# Side-chain substitutions in a minibinder against a RimI-like acetylase

The target is a bacterial enzyme of the ribosomal protein S18 acetylase RimI-like type.

Target sequence: MIYTSEKHERDFIEKRLDEYNHLHVPITASPIGFHIKDSIGSVIGGINGIIYWKKRCLFITVFWIDEKDRGLGWGSRLLRHMEDEAREKGCQMAHLDTFDFQAKDFYLKYGYEIFGILDYPDQHTRYYLKKWLT

Starting minibinder sequence: SYDEFPDVNKFPGLFFLMTYEDEDGNLYGLFRDEDGNYKVYDEDGEEDKDMLSTVLRYFIIVRLALQ

Modelled complex:
Amino acid sequence: MIYTSEKHERDFIEKRLDEYNHLHVPITASPIGFHIKDSIGSVIGGINGIIYWKKRCLFITVFWIDEKDRGLGWGSRLLRHMEDEAREKGCQMAHLDTFDFQAKDFYLKYGYEIFGILDYPDQHTRYYLKKWLT
Amino acid sequence: SYDEFPDVNKFPGLFFLMTYEDEDGNLYGLFRDEDGNYKVYDEDGEEDKDMLSTVLRYFIIVRLALQ
């Protein structure tokens, strides 16, 4: 019989998957992030990520530059710095997801490739992108 | 190479889930107890209740990336 789950049953299922995954790979996580400031010390952009998979993978989670400061080369500088630091820590691959209204073409320009696409039913497309850092 | 949280089998009644490493290189272990509650311990074996929300957030994100 199939039953509707409440929080307790959902938590139980998550626990069982965590136990299964732990038998196959150690789960690790370490934050990594960088930002830029203007001449008066205000933060005008940044990039955040998580280093995981035995420190071999970089997951870029947030990348933002204030609108007035875009087009000045800060994005490529932040991305390159993140990749260089991740590479120094042992990362071999970086990945992220981004929407069609965000920065897909920017990542493609800097060597990321699409490995997955999710077309939403009404509009917009989510792209899954990766880049080998080695 | 990577560092793992030490002595994970010396935490009775707890199931080890993840090593978290902060920006200074300090290691934390995320565990789940028999009641399903998450707990975080530092390298000295002391529970760190202040780190729980941070470490758990990263675990949730990484677990989704593994699915």
């Amino acid at each position: 019989m199939i039953y509707t789950s409440e929080k307790h049953e959902r938590d139980f299922i998550e626990k069982r998957l965590d136990e299964y995954n732990h038998l196959h790979v150690p789960i690790t996580a370490s934050p990594i992030g960088f930002h830029i400031k203007d001449s008066i010390g205000s933060v005008i952009g940044g990039i955040n990520g998580i280093i995981y998979w035995k420190k071999r993978c970089l997951f870029i989670t947030v990348f933002w530059i204030d609108e007035k400061d875009r087009g000045l080369g800060w994005g490529s500088r932040l991305l390159r710095h993140m990749e260089d630091e991740a590479r120094e820590k042992g990362c071999q691959m970086a990945h992220l997801d981004t929407f069609d209204f965000q920065a897909k073409d920017f990542y493609l320009k800097y060597g990321y490739e699409i490995f997955g696409i999710l077309d939403y039913p009404d509009q917009h497309t989510r792209y899954y992108l990766k880049k080998w850092l080695t | 190479s990577y560092d793992e949280f030490p002595d994970v089998n010396k935490f009775p009644g707890l199931f080890f889930l993840m090593t978290y490493e902060d920006e200074d290189g300090n290691l934390y272990g995320l565990f789940r107890d028999e009641d399903g509650n998450y707990k975080v311990y530092d390298e000295d074996g002391e529970e760190d209740k202040d780190m729980l929300s941070t470490v758990l957030r990263y675990f949730i994100i990484v677990r989704l990336a593994l699915q």

Every structure and binding outcome described here is a prediction from modeled complexes, not a measurement.

1. With S1→D, the binder is predicted to bind no differently from the starting sequence, which serves as the working design. S1 lies in the binder's N-terminal loop and only grazes the target's K54 and K55. Aspartate offers a complementary charge, but it merely brushes K55 and forms no salt bridge. The substitution is not kept.

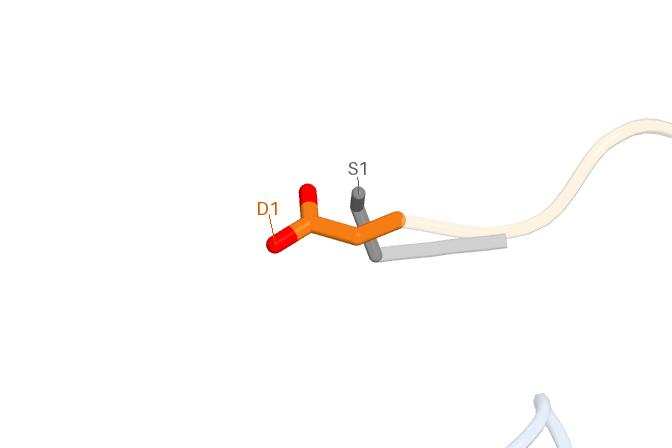
S1→D in close-up, with no target residue near enough to draw; close-ups show the old side chain in gray, the new one in orange and target residues in blue. These views use one predicted model apiece and draw its polar contacts as dashes; the description keeps to bonds found in a majority of the models.

2. N9→D is expected to leave the complex essentially unchanged. Neither asparagine nor aspartate makes a lasting contact with the target from this binder loop, so the added charge presumably has little to act on. The working design keeps N9.

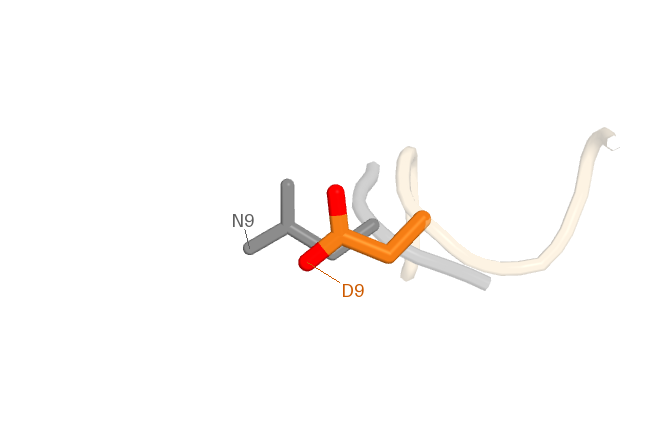
N9→D in close-up, with no target residue within drawing range.

3. For L17→R together with M18→L, the predicted verdict is a large loss. Both positions lie on the binder's first strand, where L17 rests against the target's D18 and M18 lies across its I27, T28 and A29. The mutant cannot be placed reliably on the target, so there is no evidence that arginine pairs with the aspartate or that branched leucine replaces the flexible methionine. The loss cannot be assigned to either substitution, and both are dropped.

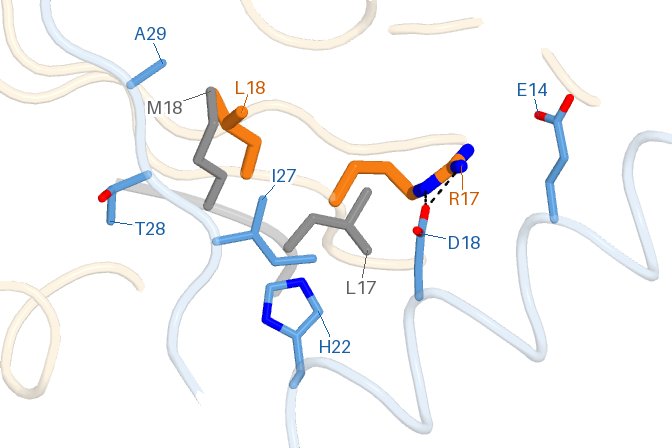
L17→R and M18→L, with the target's E14, D18, H22, I27, T28 and A29.

4. Relative to the working design, L66→H seems to disfavor complex formation in the model. L66, near the end of the binder's helix, packs against the target's I27 and W53. Histidine is flatter and more polar, and it probably suits this hydrophobic surface less well, although the mutant's position is too uncertain to show its contacts. Leucine stays.

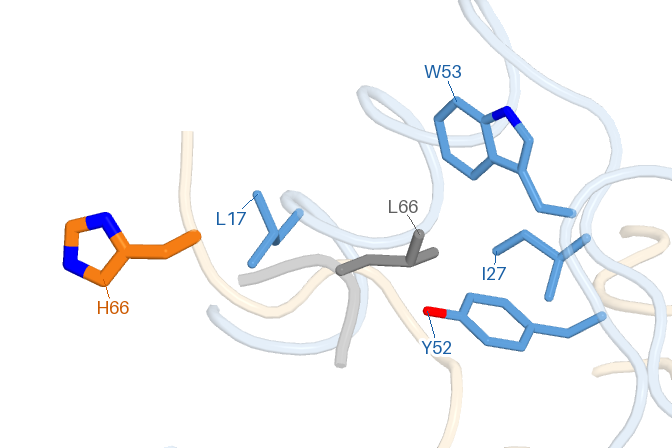
L66→H, with the mutant overlaid on the earlier design's pose, beside the target's L17, I27, Y52 and W53.

5. Applied to the working design, Y58→A is predicted to be neutral for binding. The tyrosine projects from the binder's helix onto the target's P31 and I50, whereas alanine only just reaches A29 and I50. That a whole ring can go with so little effect suggests its packing contributes less than its size implies. With nothing gained, Y58 is retained.

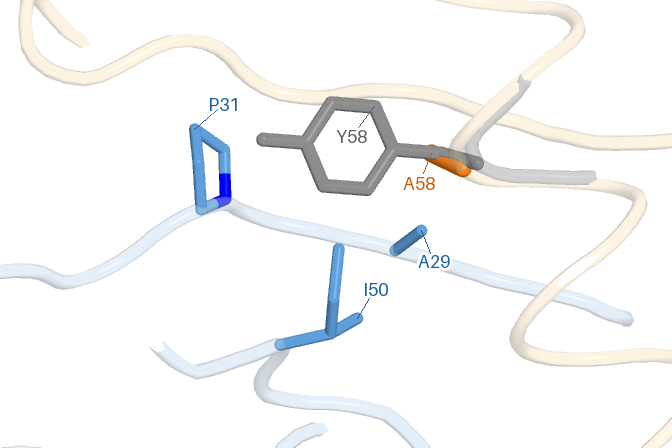
Y58→A, with the target's A29, P31 and I50.

6. The sequence containing Y20→I is predicted to bind the target far more loosely. Y20, on the binder's first strand, packs against the target's P31, and an aromatic face is a good partner for a proline ring. Isoleucine suits a strand but has neither the ring nor the hydroxyl, and the mutant yields no dependable binding arrangement. Hydrophobicity alone appears insufficient, and the tyrosine stays.

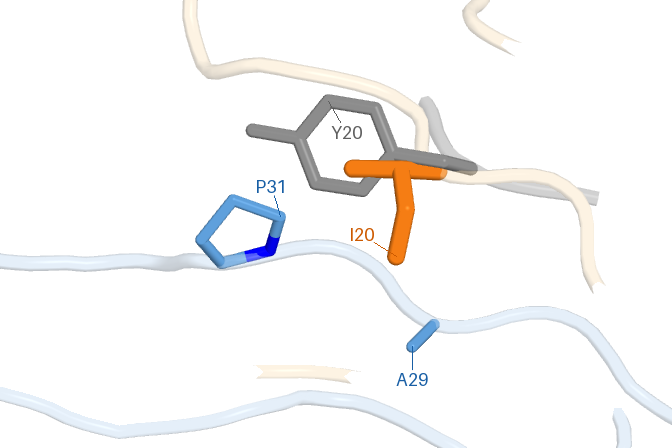
Y20→I, with the target's A29 and P31.

7. For the R32→D mutant, the modeled interface binds worse. R32, on the binder's second strand, lies against the target's K15, bringing two positive charges close together. Reversing the charge might seem a remedy, but aspartate is also much shorter and may forfeit the packing that arginine provides. The model does not settle on a complex that could confirm this. R32 is kept.

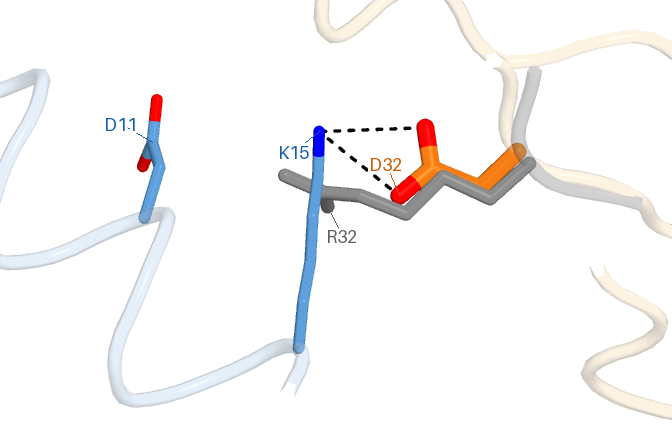
R32→D, with the target's D11 and K15.

8. E23→K is expected to leave the strength of the complex about where it is. The glutamate sits in a binder loop and makes only glancing contact with the target's P31, while the lysine has no consistent partner. Indifference to charge reversal suggests a peripheral position. The working design is unchanged.

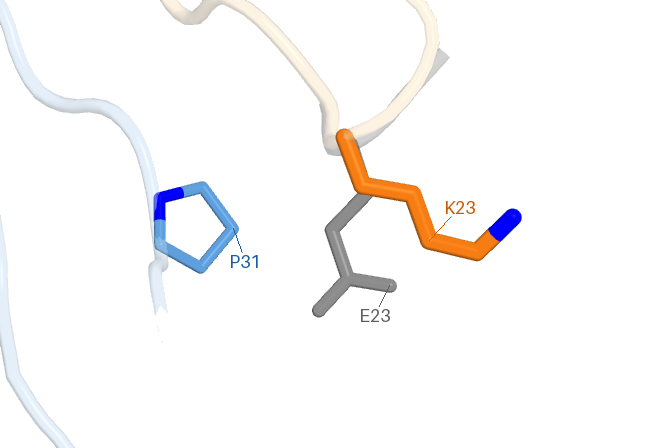
E23→K, with the target's P31.

9. For M18→V, the predicted verdict is a large loss. Valine is short and branches next to the backbone, so it is unlikely to span the target's I27, T28 and A29 as methionine does. No reliable complex emerges for the mutant. This single substitution shows that changing binder position 18 can be costly by itself, though it does not establish what leucine does there in mutant 3. Methionine stays.

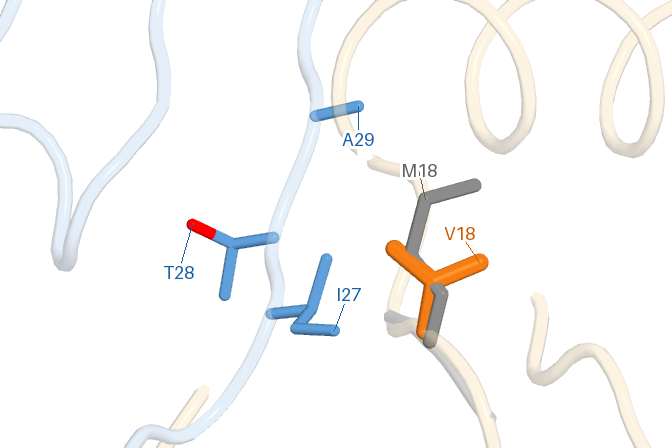
M18→V, with the target's I27, T28 and A29.

10. Compared with the working design, Y20→F is predicted to disfavor complex formation strongly. Phenylalanine retains a ring that could meet the target's P31 and lacks only the hydroxyl, yet the mutant has no well-defined placement. Together with the isoleucine result, this suggests that the whole tyrosine matters. Its contacts show no hydrogen bond to the target and do not explain the need for the hydroxyl. Y20 is retained.

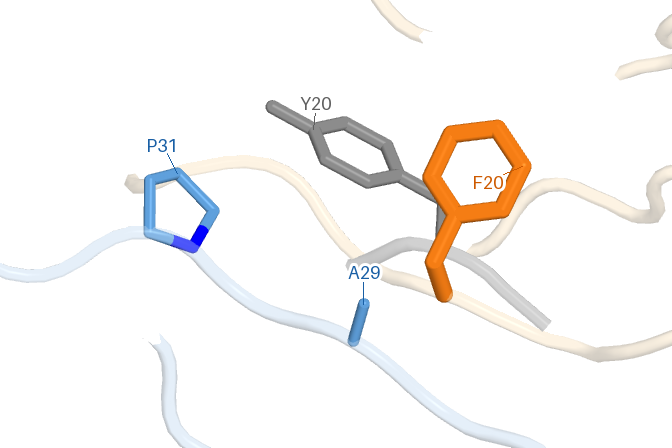
Y20→F, with the mutant superimposed on the earlier design's pose, beside the target's A29 and P31.

11. Applied together, E4→D and A65→R are predicted to disfavor binding. The binder's E4, in a loop, skims the target's P26, and its A65, in the helix, just reaches the target's Y52. One substitution shortens an acidic side chain, while the other puts a long, charged one beside an aromatic surface. Either could be responsible, and the mutant's placement is too doubtful to distinguish them. Neither is carried forward.

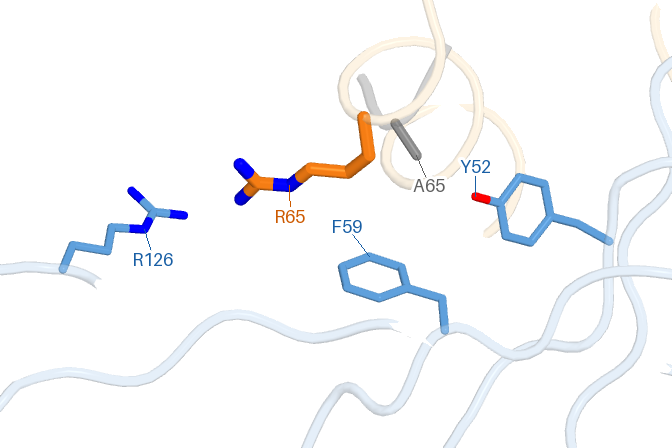
A65→R, with the mutant overlaid on the earlier design's pose, beside the target's Y52, F59 and R126.

12. The sequence containing R32→N is expected to bind more loosely. Asparagine removes the like charge next to the target's K15 without adding a negative one, but like aspartate it gives no trustworthy model of the complex. Both results suggest that arginine's reach or positive charge is worth more than any repulsion it incurs. R32 stays.

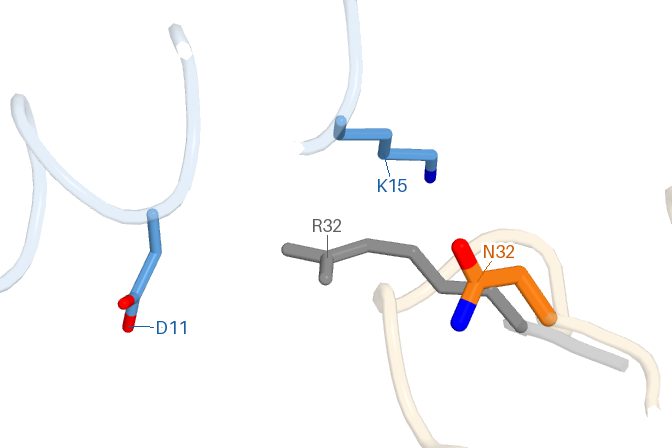
R32→N, with the target's D11 and K15.

13. For the mutant with I61→L and L66→V, the interface is predicted to bind worse. In the binder's helix, I61 packs against the target's I50 and F59, and L66 against its I27 and W53. Both replacements remain hydrophobic, but leucine moves the branch point, and valine is shorter and less favorable in a helix. Shape may therefore matter on this face, though the complex is poorly defined and the two effects cannot be separated. Both substitutions are dropped.

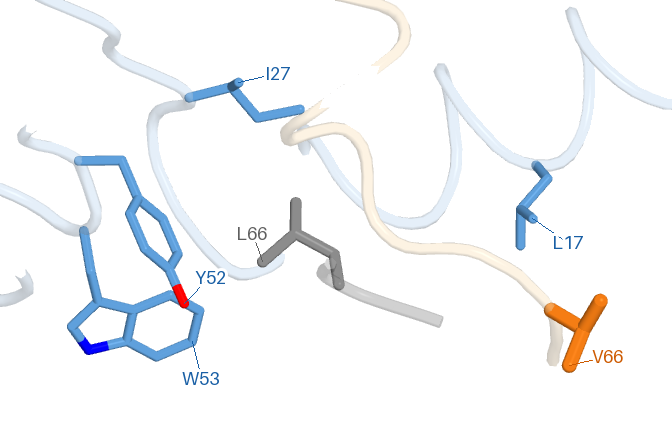
L66→V, with the mutant superimposed on the earlier design's pose, beside the target's L17, I27, Y52 and W53.

14. A65→L together with Q67→S is expected to strengthen the complex. Where the binder's alanine scarcely reaches the target's Y52, leucine packs against both Y52 and F59. At the binder's C-terminus, serine gives up most of glutamine's contact with the target's L17. Added hydrophobic packing against two aromatic rings is a plausible source of the gain, but neither substitution is tested alone. Both enter the working design.

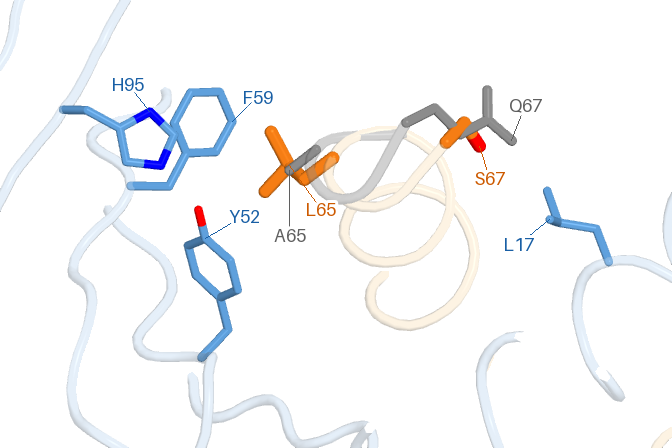
A65→L and Q67→S, with the target's L17, Y52, F59 and H95.

15. For L64→S, the predicted verdict is a gain over the new working design. This position in the binder's helix has no persistent contact with the target as either leucine or serine, so the contacts do not explain the result. Replacing a hydrophobic side chain that has no partner on the target may act indirectly, through the binder's own structure. S64 is carried forward.

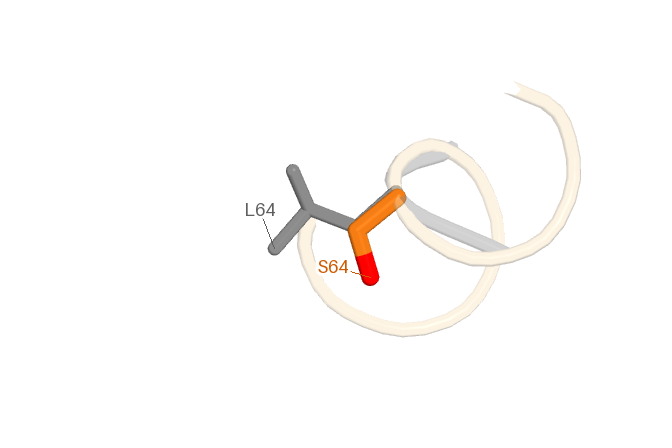
L64→S in close-up, with no target residue near enough to draw.

16. Relative to the working design, M18→Q seems in the model to disfavor complex formation strongly. Glutamine is unbranched and close to methionine in length, but it ends in a polar amide. It keeps the contact with the target's I27 and loses those with T28 and A29. Taken with the earlier substitutions here, this suggests a need for both reach and nonpolar character. M18 stays.

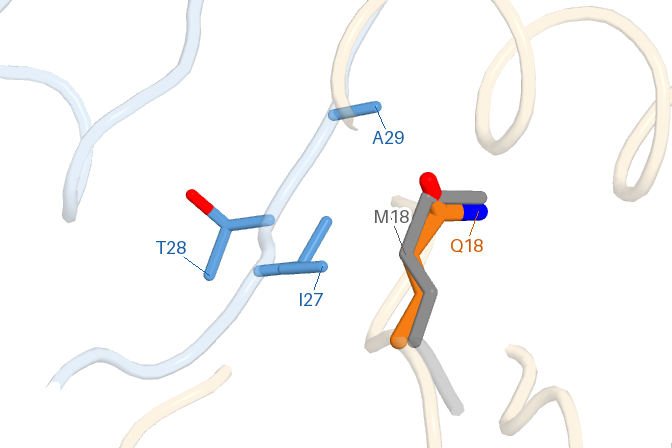
M18→Q, with the target's I27, T28 and A29.

17. Applied to the working design, D42→N is predicted to favor binding. The position is on the binder's third strand, and neither side chain engages the target steadily. Elsewhere, the binder's F15 loses its packing against the target's H22, which does not account for an improvement. Removing a negative charge may have an indirect effect, but the cause remains uncertain. N42 joins the working design.

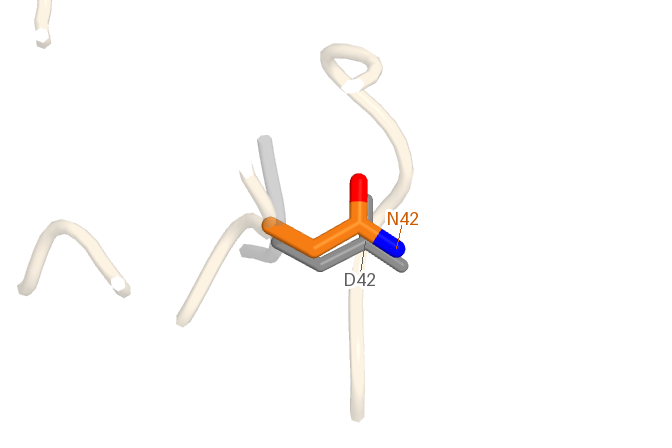
D42→N in close-up, with no target residue within drawing range.

18. The sequence containing R32→L and F59→M is predicted to bind far more loosely. In the current working design, the binder's R32 packs against the target's K15 and forms a salt bridge with its D18. Leucine packs against K15 and E19 but cannot make that bridge. In the binder's helix, F59 covers the target's D18 and I27, whereas methionine retains only D18.

New contacts appear as the binder's F15 meets the target's H22 and L23, and the binder's F16 makes a backbone hydrogen bond to H22. These apparently fail to offset the lost ion pair and aromatic packing, whose separate costs are unknown. Both substitutions are dropped.

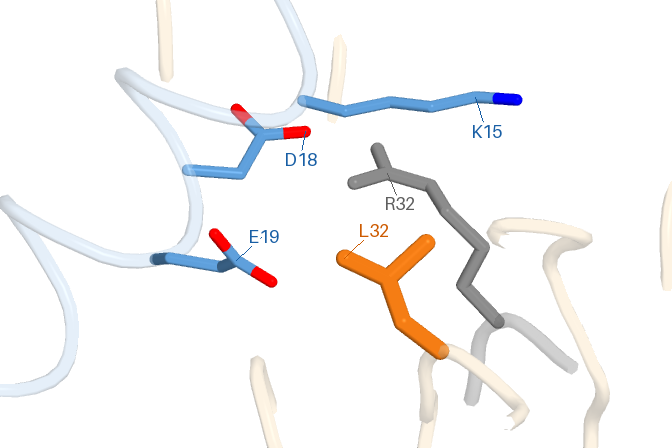
R32→L, with the target's K15, D18 and E19.

19. For the F59→A mutant, the modeled interface binds much worse. Removing the binder's phenyl ring abolishes this position's packing against the target's D18 and I27, and renewed contact between the binder's F15 and the target's H22 does not compensate. Unlike the ring at binder position 58, this one appears to be an anchor, probably because it reaches I27, which both alanine and methionine miss. F59 is retained.

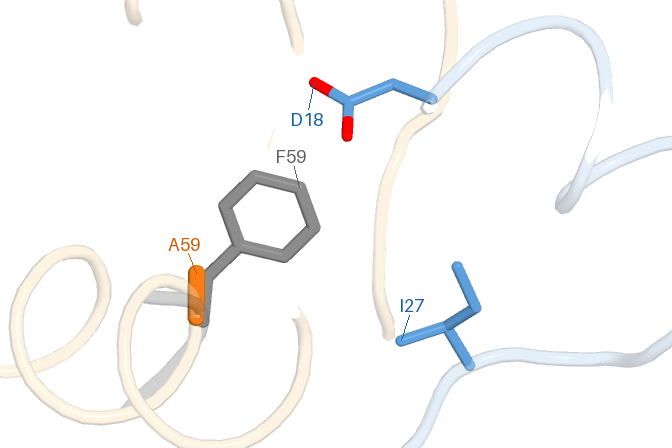
F59→A, with the target's D18 and I27.

The best design overall is mutant 17, which carries D42→N, L64→S, A65→L and Q67→S. It is predicted to bind far better than the starting sequence, and its interface is modeled with confidence.

Final minibinder sequence: SYDEFPDVNKFPGLFFLMTYEDEDGNLYGLFRDEDGNYKVYNEDGEEDKDMLSTVLRYFIIVRSLLS

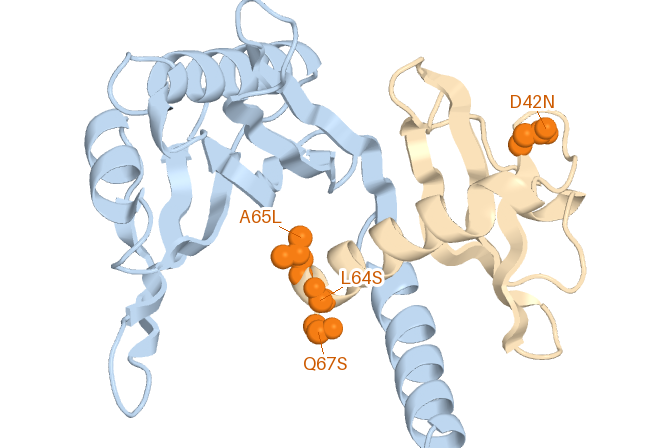
The whole final complex, with the target in pale blue, the binder in pale orange and the side chains that differ from the start as orange spheres.

The predictions favor a binder that pairs a strand with the target's I27–P31 strand. The binder's T19 and E21 supply backbone hydrogen bonds to the target's I27, A29 and S30, and E21 also forms a salt bridge with its K55. Between them, the side chains are exacting. Binder position 18 favors methionine, long and nonpolar, across I27, T28 and A29, with valine and glutamine both costly. Position 20 favors tyrosine against A29 and P31, and even phenylalanine is a poor replacement.

The predictions also favor a helix with a well-fitted hydrophobic face. The binder's F59 supplies a ring against the target's D18 and I27, and its L66 meets V25, I27 and W53. The binder's I61, V62 and L65 together cover the target's I50, Y52, F59 and H95, although the evidence for I61 and L65 comes from paired substitutions. Near the target's acidic helix residues, the modeled interface uses long, positive side chains: the binder's R32 pairs with D18, and its R63, never varied, with E14 and D18.

The changes to avoid, according to the models, are shrinking the binder's M18 or F59, replacing Y20, putting histidine at position 66, and trading R32 for a short polar or acidic residue merely because a lysine is nearby. The charge changes tried at loop positions 1, 9 and 23 make little predicted difference, as does removing the ring at 58. Away from the contact surface, the predictions favor serine at 64 and asparagine at 42, for reasons the interface does not reveal.